# Changing a minibinder against PxpB

The binder covers a patch of strands and loops on PxpB, a subunit of bacterial 5-oxoprolinase. The patch offers an exposed strand edge, a cluster of aromatic and methionine side chains, and a polar rim of glutamine and arginine. The 81-residue binder meets it mainly with its first strand and first helix.

Target: MPVFYNGDDLAYVAQYNGLTEEEVIHIHSAPEYRVYMIGFVPGFPYLGGMDSRIATARKEVPRLKIEAGAVGIAGQQTGVYPIATPGGWQIIGHTPLQLFDLKREKPSLLEVGDLVCFVPITYDEFVQLKAASYGH

Starting binder: MKRYIDVQVLNGIISEEKEELAKEFVSAFFNSDNEEAAEEFLDIVNSNDLDDLSKYKIGNLQLVSVTETDKHRTFRFEVIQ

Here is the predicted structure of the unmutated complex.
């Protein structure tokens, strides 16, 4: 799963854990994550396997709106917001992929039991992939 | 005008990870630290015998069906106002 690590909370996650932002990105993108659960919010994946060095408590005051594709951390969990919704997760980046689309044969991009790798991408790659994903 | 929410949970997750899922579910869906909802979630996913679905809920989410494969269980909830 491609991720542009431009999240507003990336610096906070780094400071909270005594790391640089680059270190947070490397630690977050290193493992293979297993999809343990999908649901409540359609297509919302709950992932296992995040390294505890980047664990960060969720925000005390949630944001009123988090964009679809936002990649976040809450406690020991990482995941991706499939639709715009309020939320308190620490946002570290964004994926250009569409995790949920009712127009697809399979509306959810991910299935329970899938393995996910986060791959850091540039802004230019994000723009190109987002146009391809949301343009269909 | 009935609203349904589906949750799929991987089989074989250990109890420690189930507890983390419950906390993150509450954080993501209810936007709060709701220990009661987390306990209600755990009661459902830890049960191997859900013969009376009417007694299982998570806050305003009433359990209405459970389907199971070799890999996962799918829980369907009706949203109750």
């Amino acid at each position: 799963m491609p991720v542009f690590y431009n999240g507003d909370d990336l610096a906070y996650v780094a400071q909270y854990n005594g790391l640089t932002e680059e270190e947070v990105i490397h630690i977050h993108s290193a493992p293979e994550y297993r999809v343990y659960m999908i649901g409540f919010v359609p297509g919302f994946p709950y992932l296992g396997g995040m390294d505890s060095r980047i664990a960060t408590a969720r925000k005390e005051v949630p944001r009123l709106k988090i964009e679809a594709g936002a990649v976040g951390i809450a406690g020991q969990q990482t995941g991706v917001y499939p639709i715009a919704t309020p939320g308190g997760w620490q946002i570290i980046g964004h994926t250009p992929l569409q995790l949920f689309d009712l127009k697809r044969e399979k509306p959810s991009l991910l299935e329970v039991g899938d393995l996910v790798c986060f791959v850091p991408i540039t802004y230019d790659e994000f723009v190109q992939l987002k146009a391809a994903s949301y343009g269909h | 005008m009935k609203r349904y929410i589906d949750v799929q949970v991987l089989n074989g997750i250990i109890s420690e990870e189930k507890e983390e899922l419950a906390k993150e579910f509450v954080s993501a869906f209810f936007n709060s630290d709701n220990e009661e909802a987390a306990e209600e979630f755990l009661d459902i996913v830890n049960s191997n015998d859900l013969d009376d679905l009417s007694k299982y809920k998570i806050g305003n989410l009433q359990l209405v069906s459970v389907t199971e494969t070799d890999k996962h269980r799918t829980f369907r909830f009706e949203v109750i106002q």

All structures and binding effects here are computed from predicted interfaces, and none is measured. Every change is in the binder, and each mutant is compared with the parent, the best design up to that point.

## 1. Q8S/I13L

Binder Q8, in the first strand, pairs its backbone with target I38 and touches V112. Loop residue I13 rests on target Y36. Does Q8S/I13L hurt binding?

Result: No, it is predicted to help, and this mutant becomes the parent. S8 keeps the pairing, which needs no particular side chain, but leaves V112. L13 still meets Y36, and binder F77 now reaches target F40. That extra nonpolar contact may help, though neither change can be credited alone.

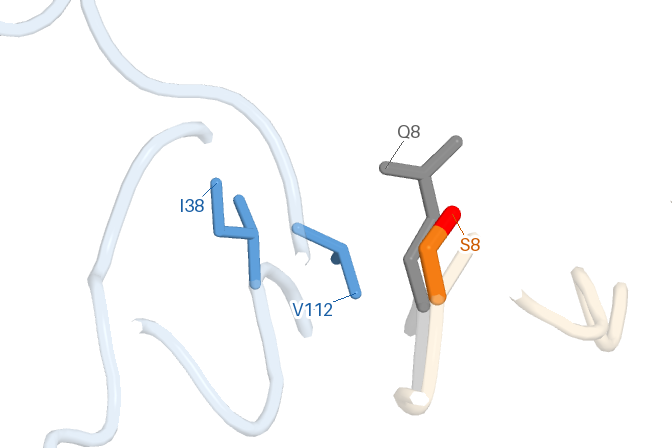
Q8S beside target I38 and V112, with the old side chain gray, the new one orange and target residues blue. Dashes in these pictures mark polar contacts in a single prediction; the description keeps to bonds found in a majority of the models.

## 2. E20I/L21I/F41V

In the first helix, binder E20 touches target Q76 and hydrogen-bonds to Q77, while L21 contacts target M37 and Y46. Binder F41, in the second helix, covers target M37 and F40. Before ordering E20I/L21I/F41V, should we expect binding to suffer?

Result: Yes, predicted binding suffers badly. I20 touches Q77 without hydrogen-bonding, I21 trades Y46 for Y36, and V41 loses steady contact. Valine is probably too short to replace the ring.

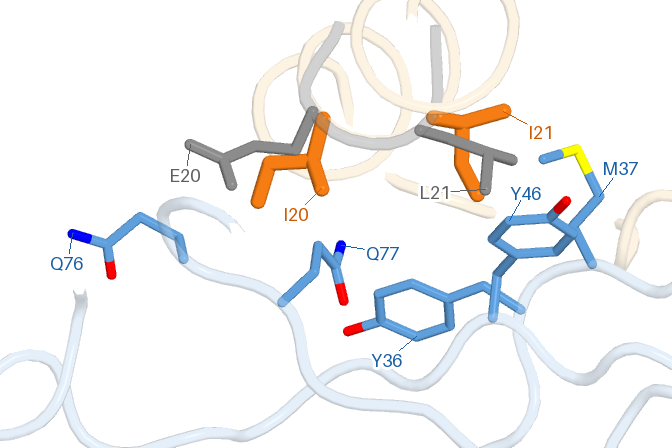
L21I and E20I near target Y36, M37, Y46, Q76 and Q77.

## 3. I5E/E24K/F29M

Binder I5 and F29 flank target F40, and helix residue E24 lies against target Y46, Q77 and W89. Does I5E/E24K/F29M lose affinity?

Result: Yes, much predicted affinity is lost. E5 and M29 still touch F40, but a carboxylate probably suits that ring poorly. K24 hydrogen-bonds to the backbone of target L47 and abandons Y46 and W89.

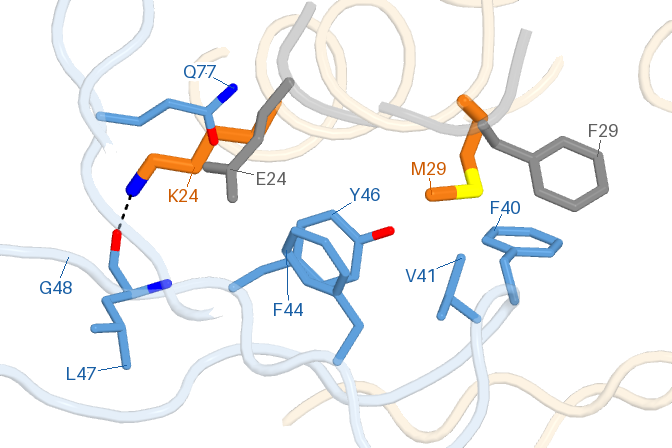
E24K and F29M near target F40, Y46, L47 and Q77.

## 4. S8H/E17Q/L21V

Binder S8 pairs with target I38, helix residue E17 hydrogen-bonds to target Y36, and L21 contacts target M37 and Y46. Would binding be better or worse after S8H/E17Q/L21V?

Result: Far worse, by prediction. The changed residues keep their partners, so their own contacts do not explain it. Elsewhere, binder L61 and F77 leave target F40 and binder E20 loses its bond to Q77, suggesting a disturbed fit.

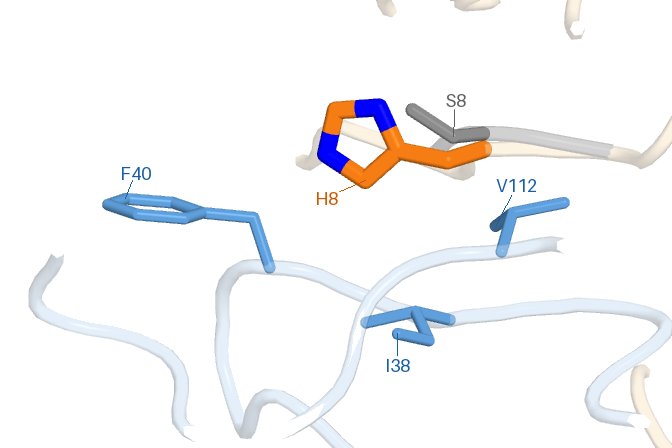
S8H near target I38, F40 and V112.

## 5. V7L/S27Q

Binder V7, in the first strand, sits against target M37, G39 and F40. Helix residue S27 hydrogen-bonds to target R58. Does V7L/S27Q hurt binding?

Result: Yes, predicted binding weakens. L7 keeps M37 and G39 but misses F40, as does binder F77, and Q27 only grazes R58. The longer side chains seem to fit poorly in this parent.

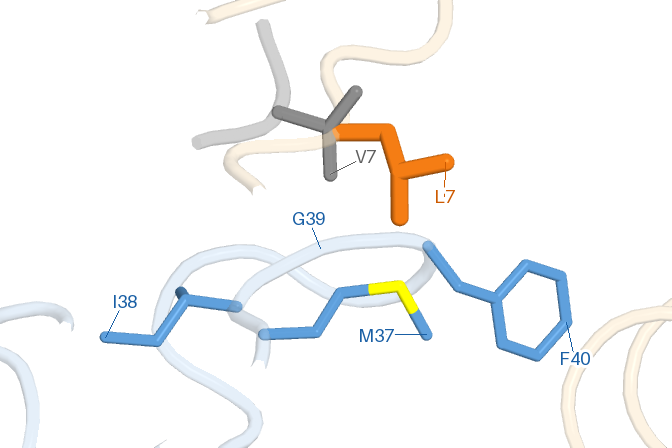
V7L beside target M37, I38, G39 and F40.

## 6. V7A/E17R/F25L

Binder V7 contacts target M37, G39 and F40, E17 bonds to target Y36, and helix residue F25 touches target F40. Is V7A/E17R/F25L likely to harm binding if we order it?

Result: Yes, the predicted harm is large. The binder shifts, with A7 only brushing the target, R17 finding no steady partner and L25 moving to target Y36, Y46 and Q77. Alanine probably leaves too little bulk to seat the strand.

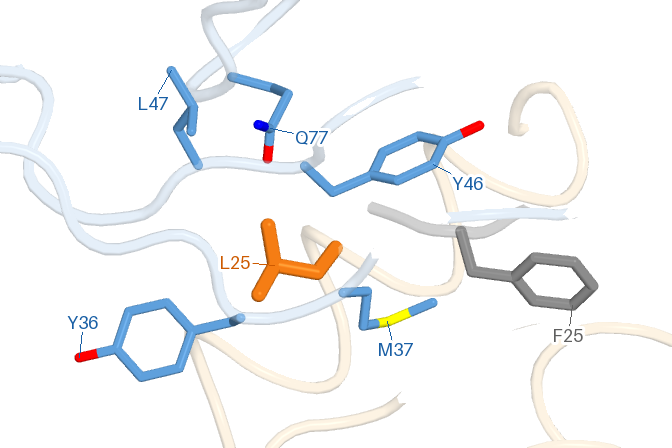
F25L near target Y36, Y46 and Q77, with the old binder laid onto the new pose.

## 7. E24L/F25D/F29Y

Binder E24 lies against target Y46, Q77 and W89, while F25 and F29, further along the helix, touch target F40. Does E24L/F25D/F29Y lose affinity?

Result: No, it gains predicted affinity and becomes the parent. L24 keeps the old partners and adds target R58 and A74. D25 nestles among target M37, G39, F40 and Y46, hydrogen-bonding to Y46 and the F40 backbone. Y29 stays on F40, though binder D6 loses its backbone bond there. Leucine plausibly suits the aromatic surface, while aspartate satisfies polar groups that phenylalanine cannot. The three contributions are not separated.

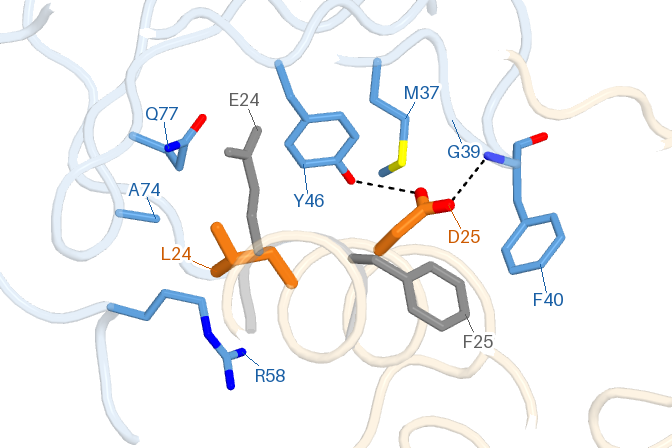
E24L and F25D among target M37, G39, F40, Y46, R58, A74 and Q77.

## 8. L10D/D25Q/D33Y

Binder L10 pairs its backbone with target Y36 and touches R34, Y36 and V112. Binder D25 bonds to target Y46 and the F40 backbone, and loop residue D33 forms a salt bridge with target R58. Is binding better or worse after L10D/D25Q/D33Y?

Result: Much worse, the prediction says. D10 gains a salt bridge to R34, but Y33 loses the one to R58. Q25 bonds to the target G39 backbone instead of its former partners, and binder E17 leaves Y36. The new charge pair apparently cannot offset these losses.

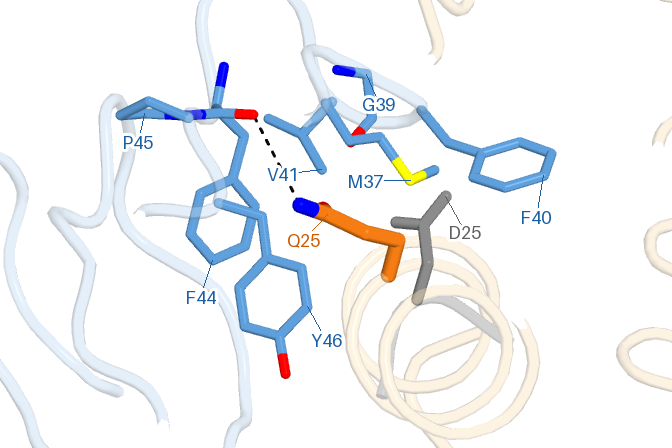
D25Q near target M37, G39, F40, F44 and Y46.

## 9. L10M/L24E

Binder L10 touches target R34, Y36 and V112, and L24 spans target Y46, R58, A74, Q77 and W89. Does L10M/L24E hurt binding?

Result: Yes, binding is predicted to fall. M10 preserves leucine's contacts, whereas E24 forms a salt bridge with R58 and gives up the other partners. This suggests that nonpolar coverage at position 24 is worth more than a charge pair, although M10 may contribute.

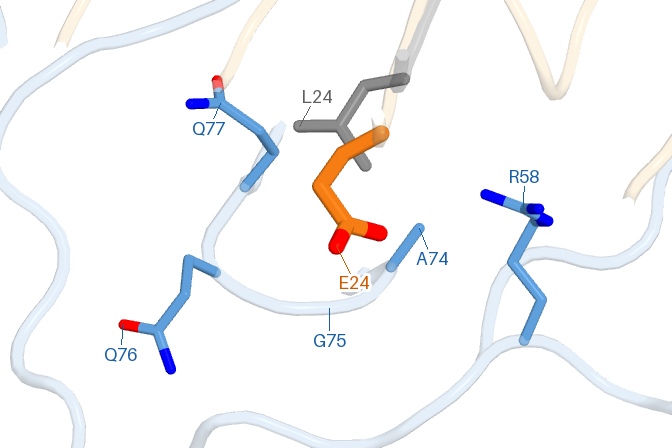
L24E near target R58, A74 and Q77, with the old binder laid onto the new pose.

## 10. I5F/E17D/D25E

Binder I5 touches target F40, E17 bonds to target Y36, and D25 bonds to target Y46 and the F40 backbone. With I5F/E17D/D25E on the order sheet, should we expect weaker binding?

Result: Yes, far weaker in the model. F5 and D17 keep their partners, but the binder shifts and E25 ends up by target R58, A74 and Q77. Glutamate has aspartate's charge, so length probably matters at position 25.

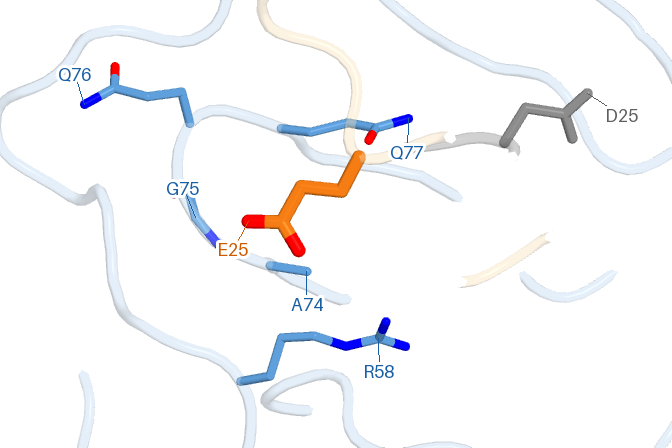
D25E near target R58, A74 and Q77, with the old binder laid onto the new pose.

## 11. V7L/S27Q

Binder V7 still contacts target M37, G39 and F40, and S27 bonds to target R58, but the parent now carries E24L/F25D/F29Y. Does V7L/S27Q lose affinity here?

Result: No, predicted affinity rises, and this mutant becomes the parent. L7 retains F40, while Q27 both bonds to R58 and lies against it, as binder L24 leaves that arginine. The same pair weakened predicted binding in mutant 5, so its value depends on its neighbors. Perhaps replacing bulky F25 makes room for leucine.

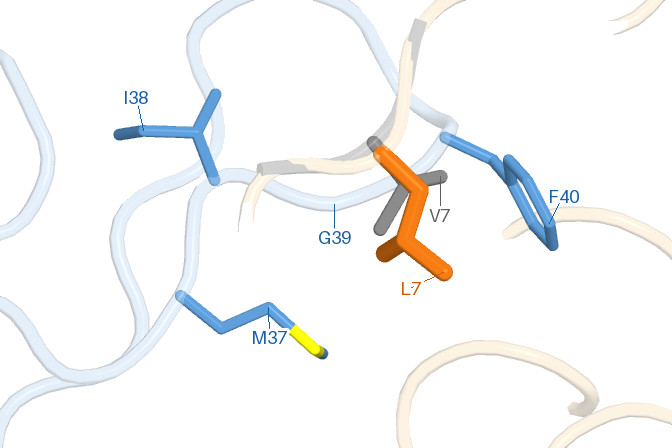
V7L against target M37, I38, G39 and F40.

## 12. L10R/L21E/F41R

Binder L10 touches target R34, Y36 and V112, L21 touches target M37, Y46 and Q77, and F41 covers target M37 and F40. Would the binder hold PxpB more or less tightly after L10R/L21E/F41R?

Result: Far less tightly, as computed. The binder cannot be placed reliably, so its new contacts are unknown. Putting charges into three largely nonpolar contacts is a likely cause.

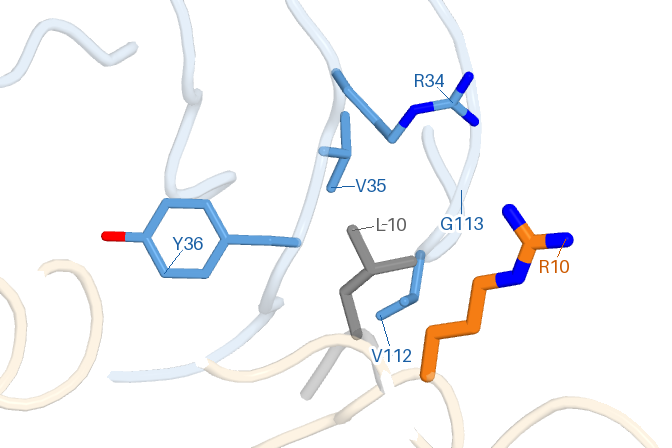
L10R near target R34, Y36 and V112.

## 13. N34D/D70P

Binder N34 and D70 lie in loops, and neither has a steady target partner. Does N34D/D70P hurt binding?

Result: Yes, it is predicted to hurt greatly. Neither new residue engages the target, so direct contacts offer no explanation. Binder D25 does lose its bond to the target F40 backbone, hinting that altered loops affect the interface from a distance.

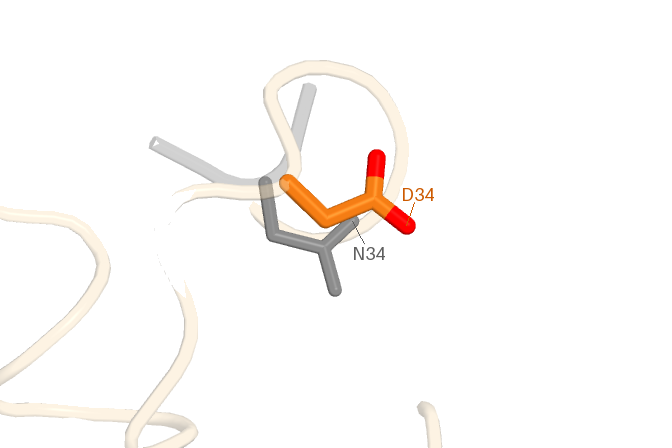
N34D, with the old binder laid onto the new pose and no target residue close enough to draw.

## 14. D6E/D25T/N31G

Binder D6 skims target I38, G39 and F40, D25 bonds to target Y46 and the F40 backbone, and loop residue N31 grazes target P86. Would ordering D6E/D25T/N31G mean giving up binding strength?

Result: Yes, a great deal by prediction. E6 remains marginal and G31 has no steady partner. T25 touches target M37 and F40 but makes neither hydrogen bond, and binder Q27 loses its bond to target R58. Threonine seems unable to stand in for the carboxylate.

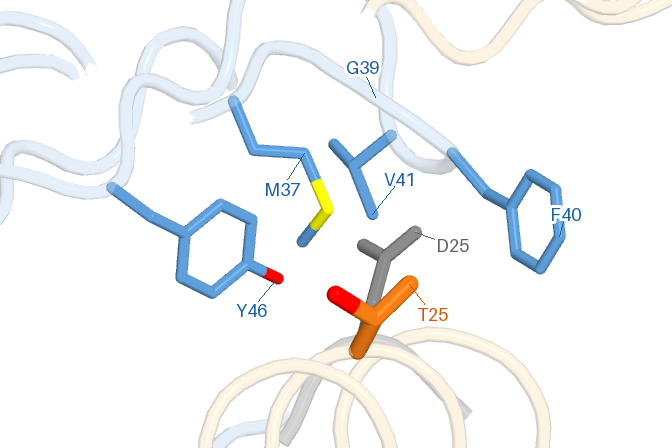
D25T among target M37, G39, F40 and Y46.

## 15. L7H/V9M/D33W

Binder L7 contacts target M37, G39 and F40, its strand neighbor V9 touches M37, and D33 pairs with target R58. Does L7H/V9M/D33W lose affinity?

Result: Yes, predicted affinity drops sharply, and no trustworthy binding arrangement emerges. Histidine and methionine may crowd the strand, and tryptophan cannot form the salt bridge.

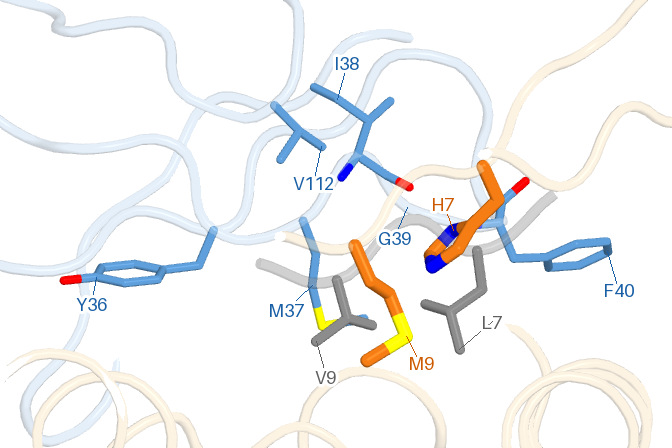
L7H and V9M near target M37, G39 and F40.

## 16. E17P/Q27K/N31S

Binder E17 bonds to target Y36, Q27 bonds to target R58, and N31 brushes target P86. Should binding be better or worse after E17P/Q27K/N31S?

Result: Much worse in the prediction, which leaves the binder's position uncertain. Proline may distort the helix and cannot supply the side-chain bond to Y36, while lysine would bring positive charge beside R58.

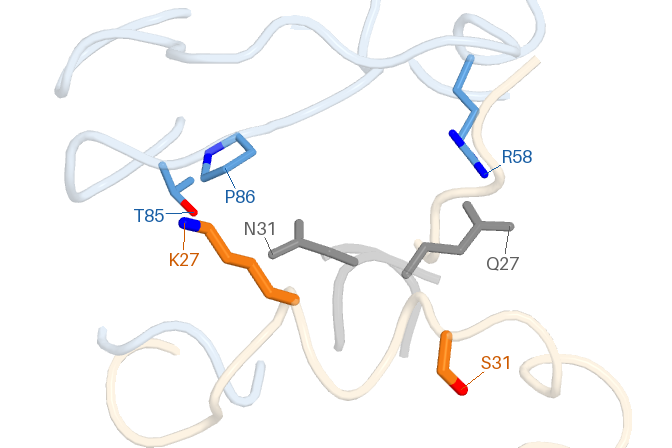
Q27K and N31S near target R58, T85 and P86, with the mutant laid onto the parent's pose.

## 17. D33L/F77L

Binder D33 forms a salt bridge with target R58, and F77, in the fourth strand, touches target F40. Does D33L/F77L hurt binding?

Result: Yes, predicted binding declines steeply. L33 has no steady partner, and binder D25 now pairs with R58. L77 still touches F40. Losing the original salt bridge may rearrange the interface, though the smaller side chain at 77 could also matter.

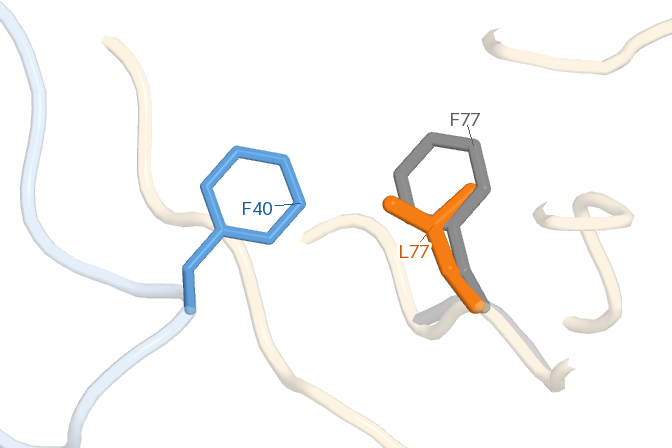
F77L beside target F40, with the old binder laid onto the new pose.

## What PxpB wants from a binder

The best design is mutant 11, which carries V7L/Q8S/I13L/E24L/F25D/S27Q/F29Y. Its interface is modelled with confidence, and it is predicted to bind far better than the start.

Final binder: MKRYIDLSVLNGLISEEKEELAKLDVQAYFNSDNEEAAEEFLDIVNSNDLDDLSKYKIGNLQLVSVTETDKHRTFRFEVIQ

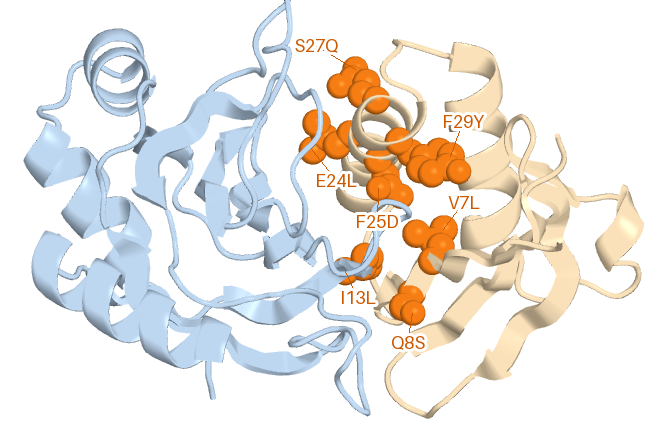
The final complex, with the target pale blue, the binder pale orange and side chains that differ from the start as orange spheres.

The predictions favor a strand whose backbone, at binder S8 and L10, pairs with target I38 and Y36. They favor nonpolar or aromatic cover for target M37 and F40, supplied by binder I5, L7, V9, L21, Y29, F41, I58, L61 and F77. Binder L10 and L13 shelter target Y36, and L24 covers target A74, Q77 and W89.

The favored polar residues have specific partners. Binder D25 bonds to target Y46 and the F40 backbone, E17 to target Y36, and E20 to target Q76 and Q77, while Q27 and D33 engage target R58.

The predictions disfavor charges at binder positions 5, 10, 21, 24 and 41, replacement of E17, D25 or D33, and the assumption that distant loops are free to change. Every mutant combines several changes, so these preferences are inferences, and each may depend on the surrounding sequence.